# Pairing an acidic minibinder with a ribonuclease P protein

A protein surface rich in lysine and arginine poses a particular chemical problem. Acidic side chains can pair with its charges, but water competes for every polar group, and a partner must also fit the nonpolar patches and backbone between them. The target here is a ribonuclease P protein component from the Parcubacteria group, and its site combines basic side chains, hydrophobic patches and an available strand edge.

Target sequence: MLSKKYRLPIQNFVGKKGVSGRSRYFLLKIFPLLTGIRQSAEKAGAHSRFGIIISSKVSKKAVNRNRIKRQIFNFIREAKNQLPVKDYLIIVHPEVTKLNKQELQQEFFKILKF

Starting binder: EDDFEEEEEEELDERERRLLARIIREFLEELRDEAEEEGDPEIVEEWLRDFDGVDDEDFDFDFFDVDVD

Co-folded model of the target and the binder:
Amino acid sequence: MLSKKYRLPIQNFVGKKGVSGRSRYFLLKIFPLLTGIRQSAEKAGAHSRFGIIISSKVSKKAVNRNRIKRQIFNFIREAKNQLPVKDYLIIVHPEVTKLNKQELQQEFFKILKF
Amino acid sequence: EDDFEEEEEEELDERERRLLARIIREFLEELRDEAEEEGDPEIVEEWLRDFDGVDDEDFDFDFFDVDVD
Repeated sequence: MLSKKYRLPIQNFVGKKGVSGRSRYFLLKIFPLLTGIRQSAEKAGAHSRFGIIISSKVSKKAVNRNRIKRQIFNFIREAKNQLPVKDYLIIVHPEVTKLNKQELQQEFFKILKF
Repeated sequence: EDDFEEEEEEELDERERRLLARIIREFLEELRDEAEEEGDPEIVEEWLRDFDGVDDEDFDFDFFDVDVD
């Protein structure tokens, strides 16, 4: 589904400090832009970037994990104009499987301080 | 159950999986320190309990720009 070109940024998150958020459903860490992750020189403005980490504990079925990821993509797309331009790392807790789409959105926006 | 194979999951190699586990562990340790100062450790302890075996977990990692549709 998603491009492998972003796999290398994983190590850029190791040991980095940032602003953290937590809930029963998500962990969030917000970093200053990790400019080394950009594919080329900054040619336009900066964009927010999101890393989503989902454990197999969330669901044994890849189709369900992918559905949750796409829902989070859509929530991010809806909120991007209201968010600071930063790099975001999101870790999804298995408890999200107990939420419907609307509840998932509410809990996701709570972690983003909405 | 849906056995349809439309997932195009990127396979994380062992090194990448260990890096993710380390990131999660570092996150949880930071959150524990903050929660101890604030006196509200419950959520962090639940995460720590649920992610105790994080080194043995399979993960999806997706990283993307938020741009146009």

The 69-residue binder lays two helices against the target and pairs a strand with that edge. All structures and binding outcomes come from computation, not measurement. Each step applies its swaps to the reference, the best design up to that point.

## Step 1: L31E/D67R

Binder Leu31, in the first helix, packs against target Arg22 and Leu27, while Asp67, on the strand, only grazes target His47 and Lys80. The variant shows a gain in predicted affinity and becomes the reference.

Glu31 forms a salt bridge with target Arg22 and a hydrogen bond with Ser20. Arg67 rests on target His47, and the binder's tail gains a backbone pairing with target Ala46 and a salt bridge with Lys80. Either swap could be responsible.

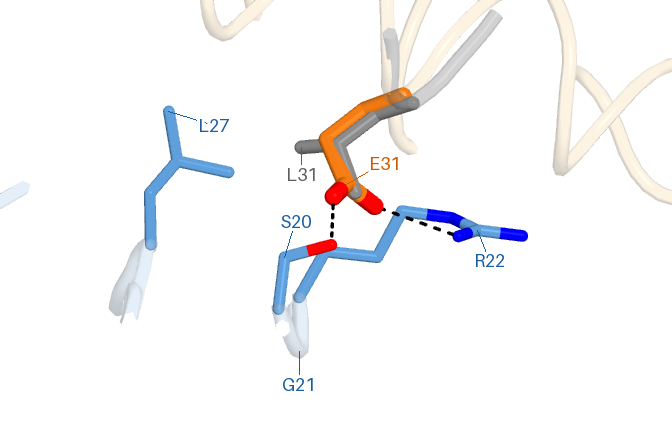
L31E beside target Ser20, Arg22 and Leu27, with the old side chain gray, the new one orange and target residues blue. Here and below, any dashes link polar atoms that lie close in one sampled model; the text counts only contacts that most of the models share.

## Step 2: F27M/G53A

Binder Phe27, in the first helix, covers target Ser20, Leu27, Leu28, Lys29 and Ile91. Gly53, in a loop, brushes target Lys57. The variant is predicted to bind less strongly than the reference.

Met27 reaches only target Lys29 and Leu89, while Ala53 remains peripheral. A flexible chain probably covers this broad patch less well than a ring.

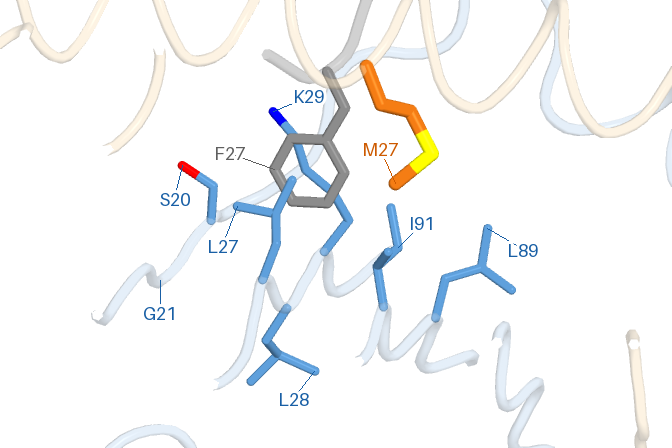
F27M with target Leu27, Leu28, Lys29, Leu89 and Ile91.

## Step 3: E57Y/D62Y

Binder Glu57, in the loop before the strand, hydrogen-bonds to target Ser56 and Lys57. Asp62 pairs with the backbone of target Ile52 and forms a salt bridge with Lys69. This variant is expected to bind about as well as the reference, which stays.

Tyr57 still contacts target Lys57. Tyr62 keeps the backbone pairing, packs on target Ile52, Ile54 and Lys69, and hydrogen-bonds to Asn66. New packing may offset lost charge pairing.

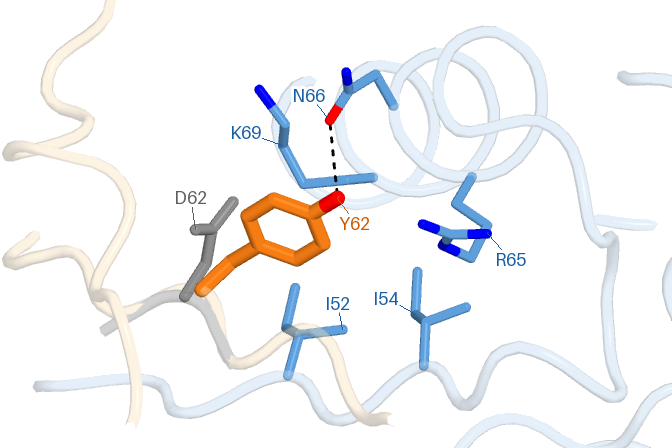
D62Y with target Ile52, Ile54, Asn66 and Lys69.

## Step 4: F51L/F64Y

Binder Phe51, in the second helix, touches target Pro94. Phe64 pairs with the backbone of target Phe50 and packs against Phe50, Ile52, Phe73 and Ile76. The prediction classes the pair as affinity-enhancing, and both swaps enter the reference.

Leu51 has no lasting target contact, and Tyr64 keeps its predecessor's partners except Ile76. Binder Ile24 and Phe59 gain packing on target Ile53, but the contacts at the swapped positions do not explain the improvement.

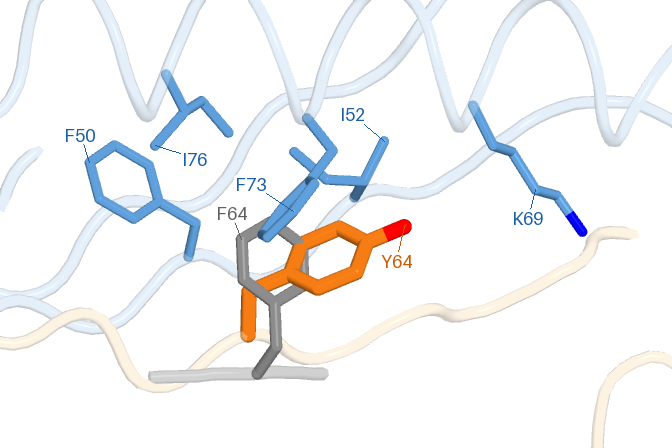
F64Y with target Phe50, Ile52, Phe73 and Ile76.

## Step 5: A35R/F59W

Binder Ala35, in the first helix, scarcely meets target Arg22. Phe59, on the strand, packs against target Ile53 and Ser55. The result is a much worse binder by prediction.

Arg35 brings positive charge up to target Arg22, and Trp59 adds contact with target Ile54. Binder Phe27 loses target Leu27 and Leu28. Repulsion or the larger ring could be disturbing the fit.

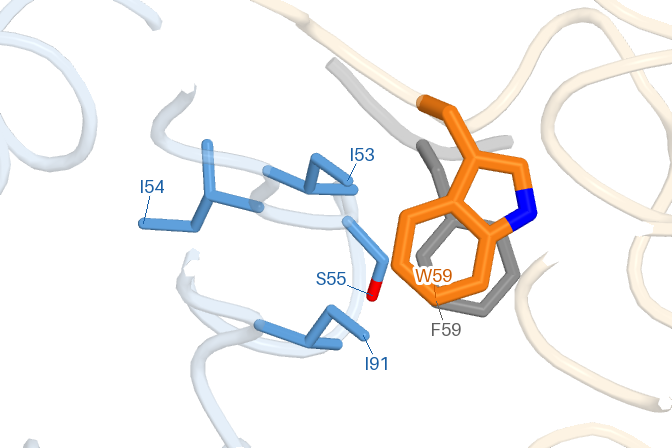
F59W with target Ile53, Ile54 and Ser55.

## Step 6: E30S/E46I

Binder Glu30 and Glu46, one in each helix, form salt bridges with target Lys29 and Arg24, respectively. With these swaps, the modelled binder ends up far weaker.

Ser30 merely skims target Gly15, Ile46 packs against target Arg24 without balancing its charge, and the binder shifts position. The lost charge pairs probably help to anchor the helices.

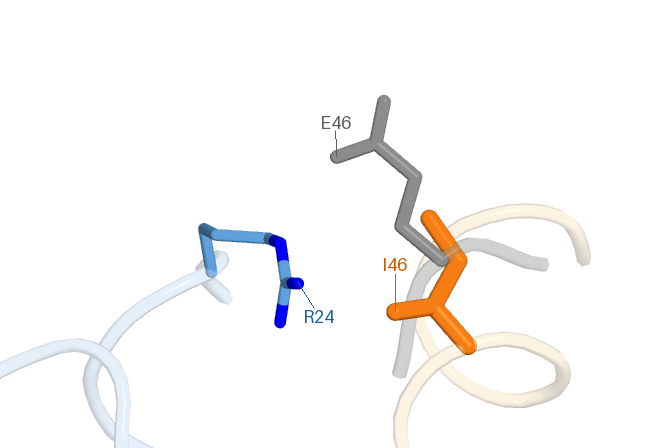
E46I beside target Arg24.

## Step 7: E57N/D58G

In the loop, binder Glu57 now hydrogen-bonds to target Ser55 and forms a salt bridge with Lys57, while Asp58 pairs with the backbone of target Ser56. Predicted affinity falls.

Asn57 finds no stable partner, though Gly58 preserves the backbone bond. Since the variant with Tyr57 holds its ground without that acid, lost contact or glycine's flexibility may matter more than charge alone.

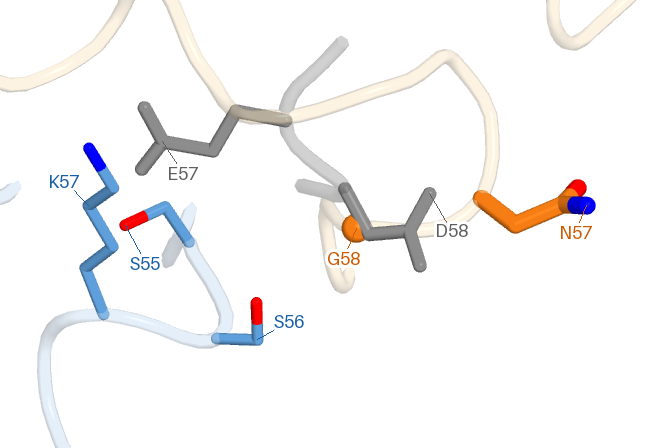
E57N/D58G with target Ser55, Ser56 and Lys57.

## Step 8: E6Q/F61L

Binder Glu6, in the opening loop, makes no persistent target contact. Phe61, on the strand, packs against target Ile10, Phe13, Gly51 and Ile53. Computed binding is weaker than that of the reference.

Gln6 is also unengaged. Leu61 retains the other partners but loses target Phe13, suggesting that this hollow needs the reach of an aromatic ring.

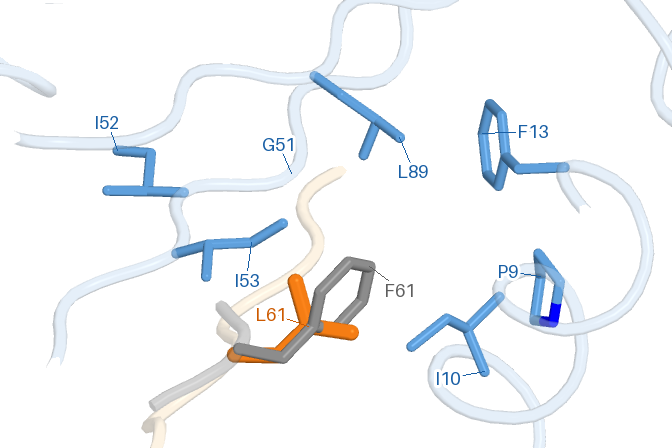
F61L with target Ile10, Phe13, Gly51 and Ile53.

## Step 9: F59R/R67E

Binder Phe59 lies on target Ile53 and Ser55. Arg67 lies on target His47 and hydrogen-bonds through its backbone to Lys80. The variant is expected to bind far less avidly.

Neither new residue holds a target contact, and the binder moves. Losing packing near both ends of the strand is a plausible cause, and the added acid finds no partner despite the basic surface.

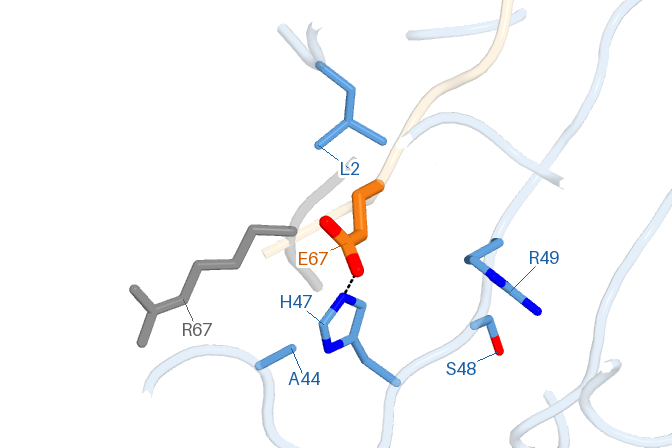
R67E near target His47, Ser48 and Arg49, with the old binder overlaid on the new pose.

## Step 10: D65V/R67S

Binder Asp65, on the strand, hydrogen-bonds to target His47 and packs against Arg49. Arg67 also leans on His47. These swaps are predicted to reduce affinity.

The binder repositions, leaving Val65 and Ser67 with only glancing contacts. Together with steps 1 and 9, this suggests that arginine's long side chain suits position 67, although it is never changed alone.

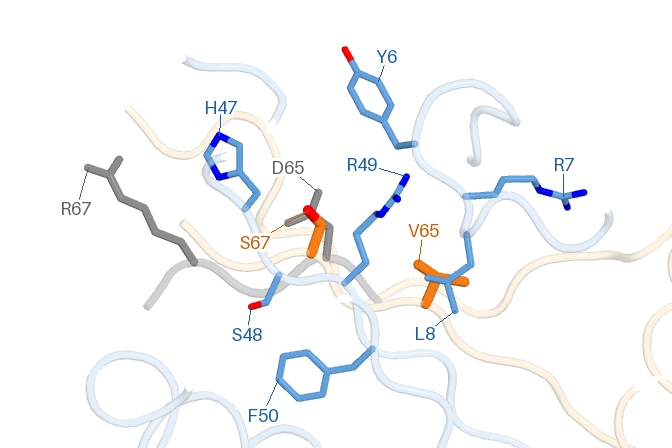
D65V/R67S with target His47, Ser48, Arg49 and Phe50, the old binder overlaid on the new pose.

## Step 11: F4L/E31A

Binder Phe4, in the opening loop, has no regular target partner. Glu31 engages target Ser20 and Arg22. The model indicates a poorer binder.

Leu4 stays free of the target, and Ala31 barely reaches target Arg22 and Leu27. The missing salt bridge and hydrogen bond are the likely cause, consistent with step 1.

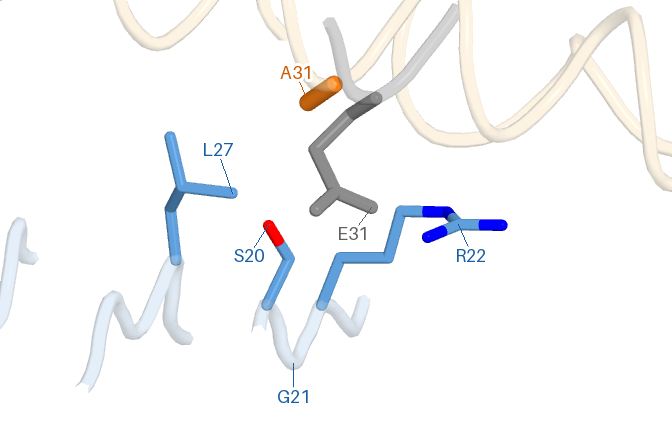
E31A with target Ser20, Arg22 and Leu27.

## Step 12: L19Y/F61N

Binder Leu19, in the first helix, packs on target Gln11 and Val14, while Phe61 fills the hollow beside target Ile10 and Phe13. The swaps leave the binder weaker in prediction.

Tyr19 keeps only target Gln11, Asn61 touches target Arg7 and Ile53, and the binding geometry shifts. As with leucine, a smaller residue at 61 loses target Phe13, and a polar amide probably suits these nonpolar surroundings poorly.

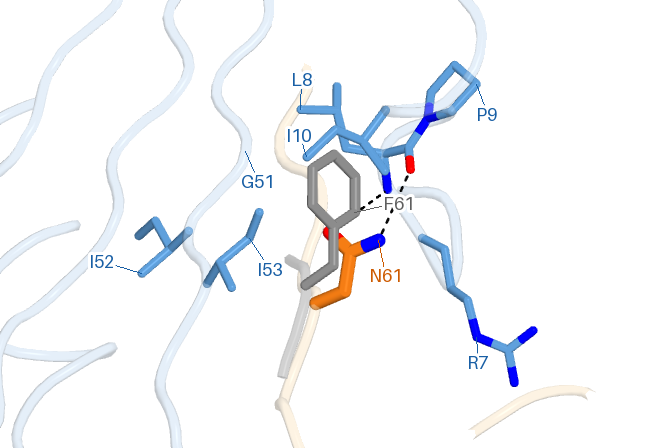
F61N with target Arg7, Ile10, Gly51 and Ile53.

## Step 13: A35P/V66A

Binder Ala35 sits at the fringe of target Arg22. Val66, on the strand, pairs with the backbone of target Ser48 and packs on Phe50 and Lys80. The loss in predicted affinity is large.

Ala66 keeps the pairing but loses target Phe50. Pro35 remains marginal, yet proline can distort a helix, and binder Phe27 again leaves target Leu27 and Leu28. Either change could be costly.

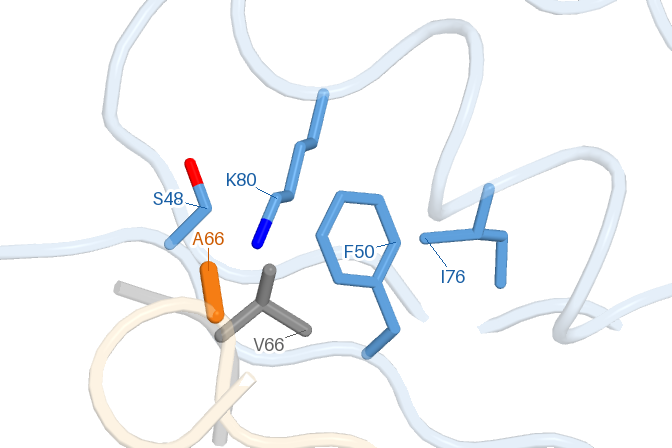
V66A with target Ser48, Phe50 and Lys80.

## Step 14: E34K/D62S

Binder Glu34, in the first helix, now only brushes target Ser20 and Arg22. Asp62 pairs with the backbone of target Ile52 and forms a salt bridge with Lys69. The variant is predicted to bind more strongly and becomes the reference.

Lys34 hydrogen-bonds to both the side chain and backbone of target Ser20, despite the like charge of nearby Arg22. Ser62 keeps the strand pairing and hydrogen-bonds to target Lys69. The new bonds may outweigh the less favorable charges. As step 3 also suggests, position 62 need not be acidic.

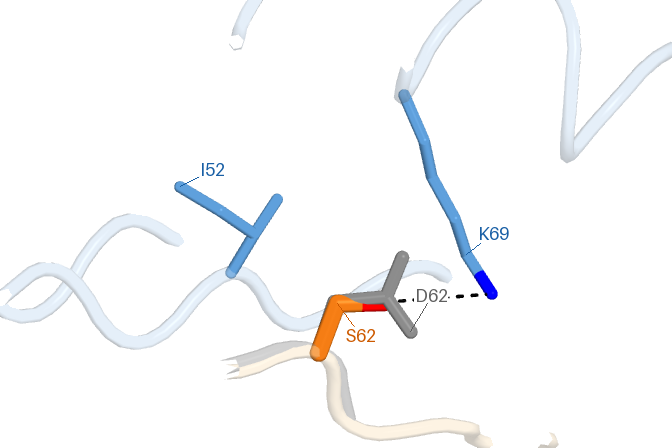
D62S with target Ile52 and Lys69.

## Step 15: E7K/E38P

Binder Glu7, in the opening loop, touches target Leu8. Glu38, late in the first helix, forms a salt bridge with target Arg22. The variant is expected to bind much less avidly.

Neither replacement maintains a target contact, and binder Lys34 loses its bond to the backbone of target Ser20. Proline may unsettle the helix end, while the loss of both acids probably weakens attraction to the basic target.

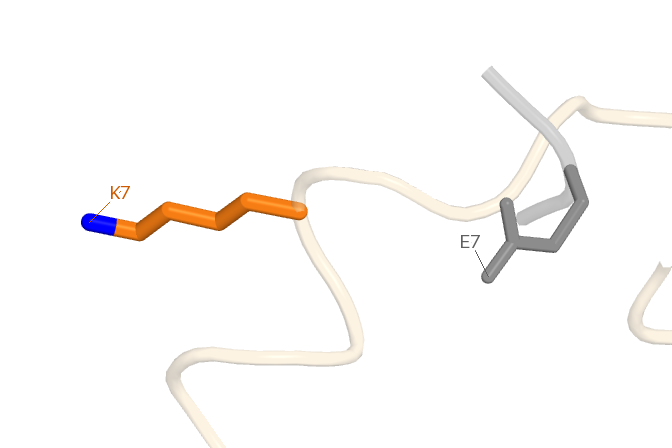
E7K with the old binder overlaid on the new pose and no target residue close enough to draw.

## Step 16: E26Q/D50A

Binder Glu26, in the first helix, grazes target Gly15. Asp50, in the second, forms a salt bridge with target Arg24 and hydrogen bonds with His93 and Lys57. The prediction marks this pair as affinity-reducing.

Gln26 remains peripheral. Ala50 keeps the backbone bond to target Lys57 and packs on His93 and Pro94, but loses the carboxylate's interactions, which probably accounts for the decline.

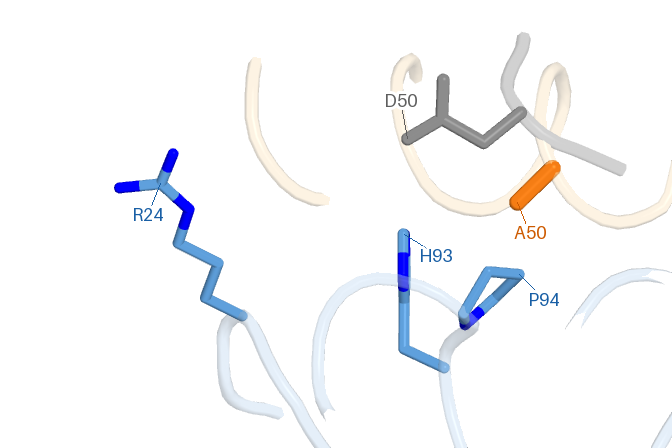
D50A with target Arg24, His93 and Pro94.

## The resulting design

The best design is the reference from step 14, carrying L31E/E34K/F51L/D62S/F64Y/D67R. It is predicted to bind far better than the start, with a confidently modelled interface.

Final binder: EDDFEEEEEEELDERERRLLARIIREFLEEERDKAEEEGDPEIVEEWLRDLDGVDDEDFDFSFYDVRVD

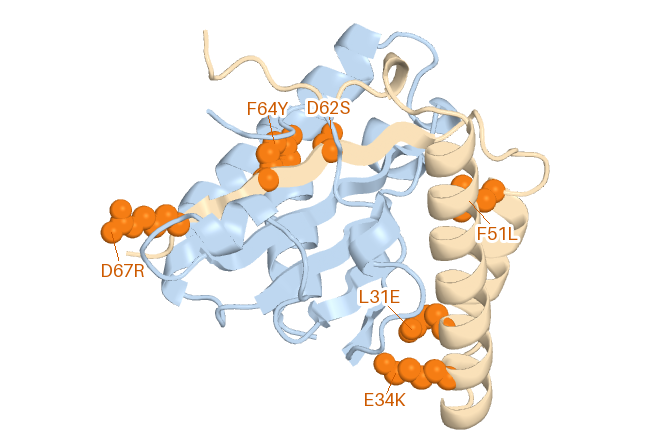
The final complex, with the target pale blue, the binder pale orange and side chains that differ from the start as orange spheres.

## What this target wants

The predictions favor a binder strand paired along the target's edge from Ala46 to Ser56, supported by closely fitted nonpolar groups. These include binder Phe27 over target Leu27 and Ile91, Phe59 on target Ile53, Phe61 beside target Phe13, and Val66 on target Phe50. Binder Tyr64 covers target Ile52 and Phe73, and Trp47, never varied, spans the patch around target Leu27 and His93.

Around this core, they favor acids with definite partners: binder Glu30 for target Lys29, Glu31 and Glu38 for target Arg22, and Glu46 and Asp50 for target Arg24. Binder Asp65 and Arg67 suit target His47, while Lys34 and Ser62 show that hydrogen-bonding residues can replace some acids.

Because every swap is tested in a pair, these preferences remain inferences. The predictions argue against shrinking or polarizing the hydrophobic anchors, enlarging binder Phe59, placing proline in the first helix, removing the helices' firmly paired acids, or adding negative charge simply because the target is positive.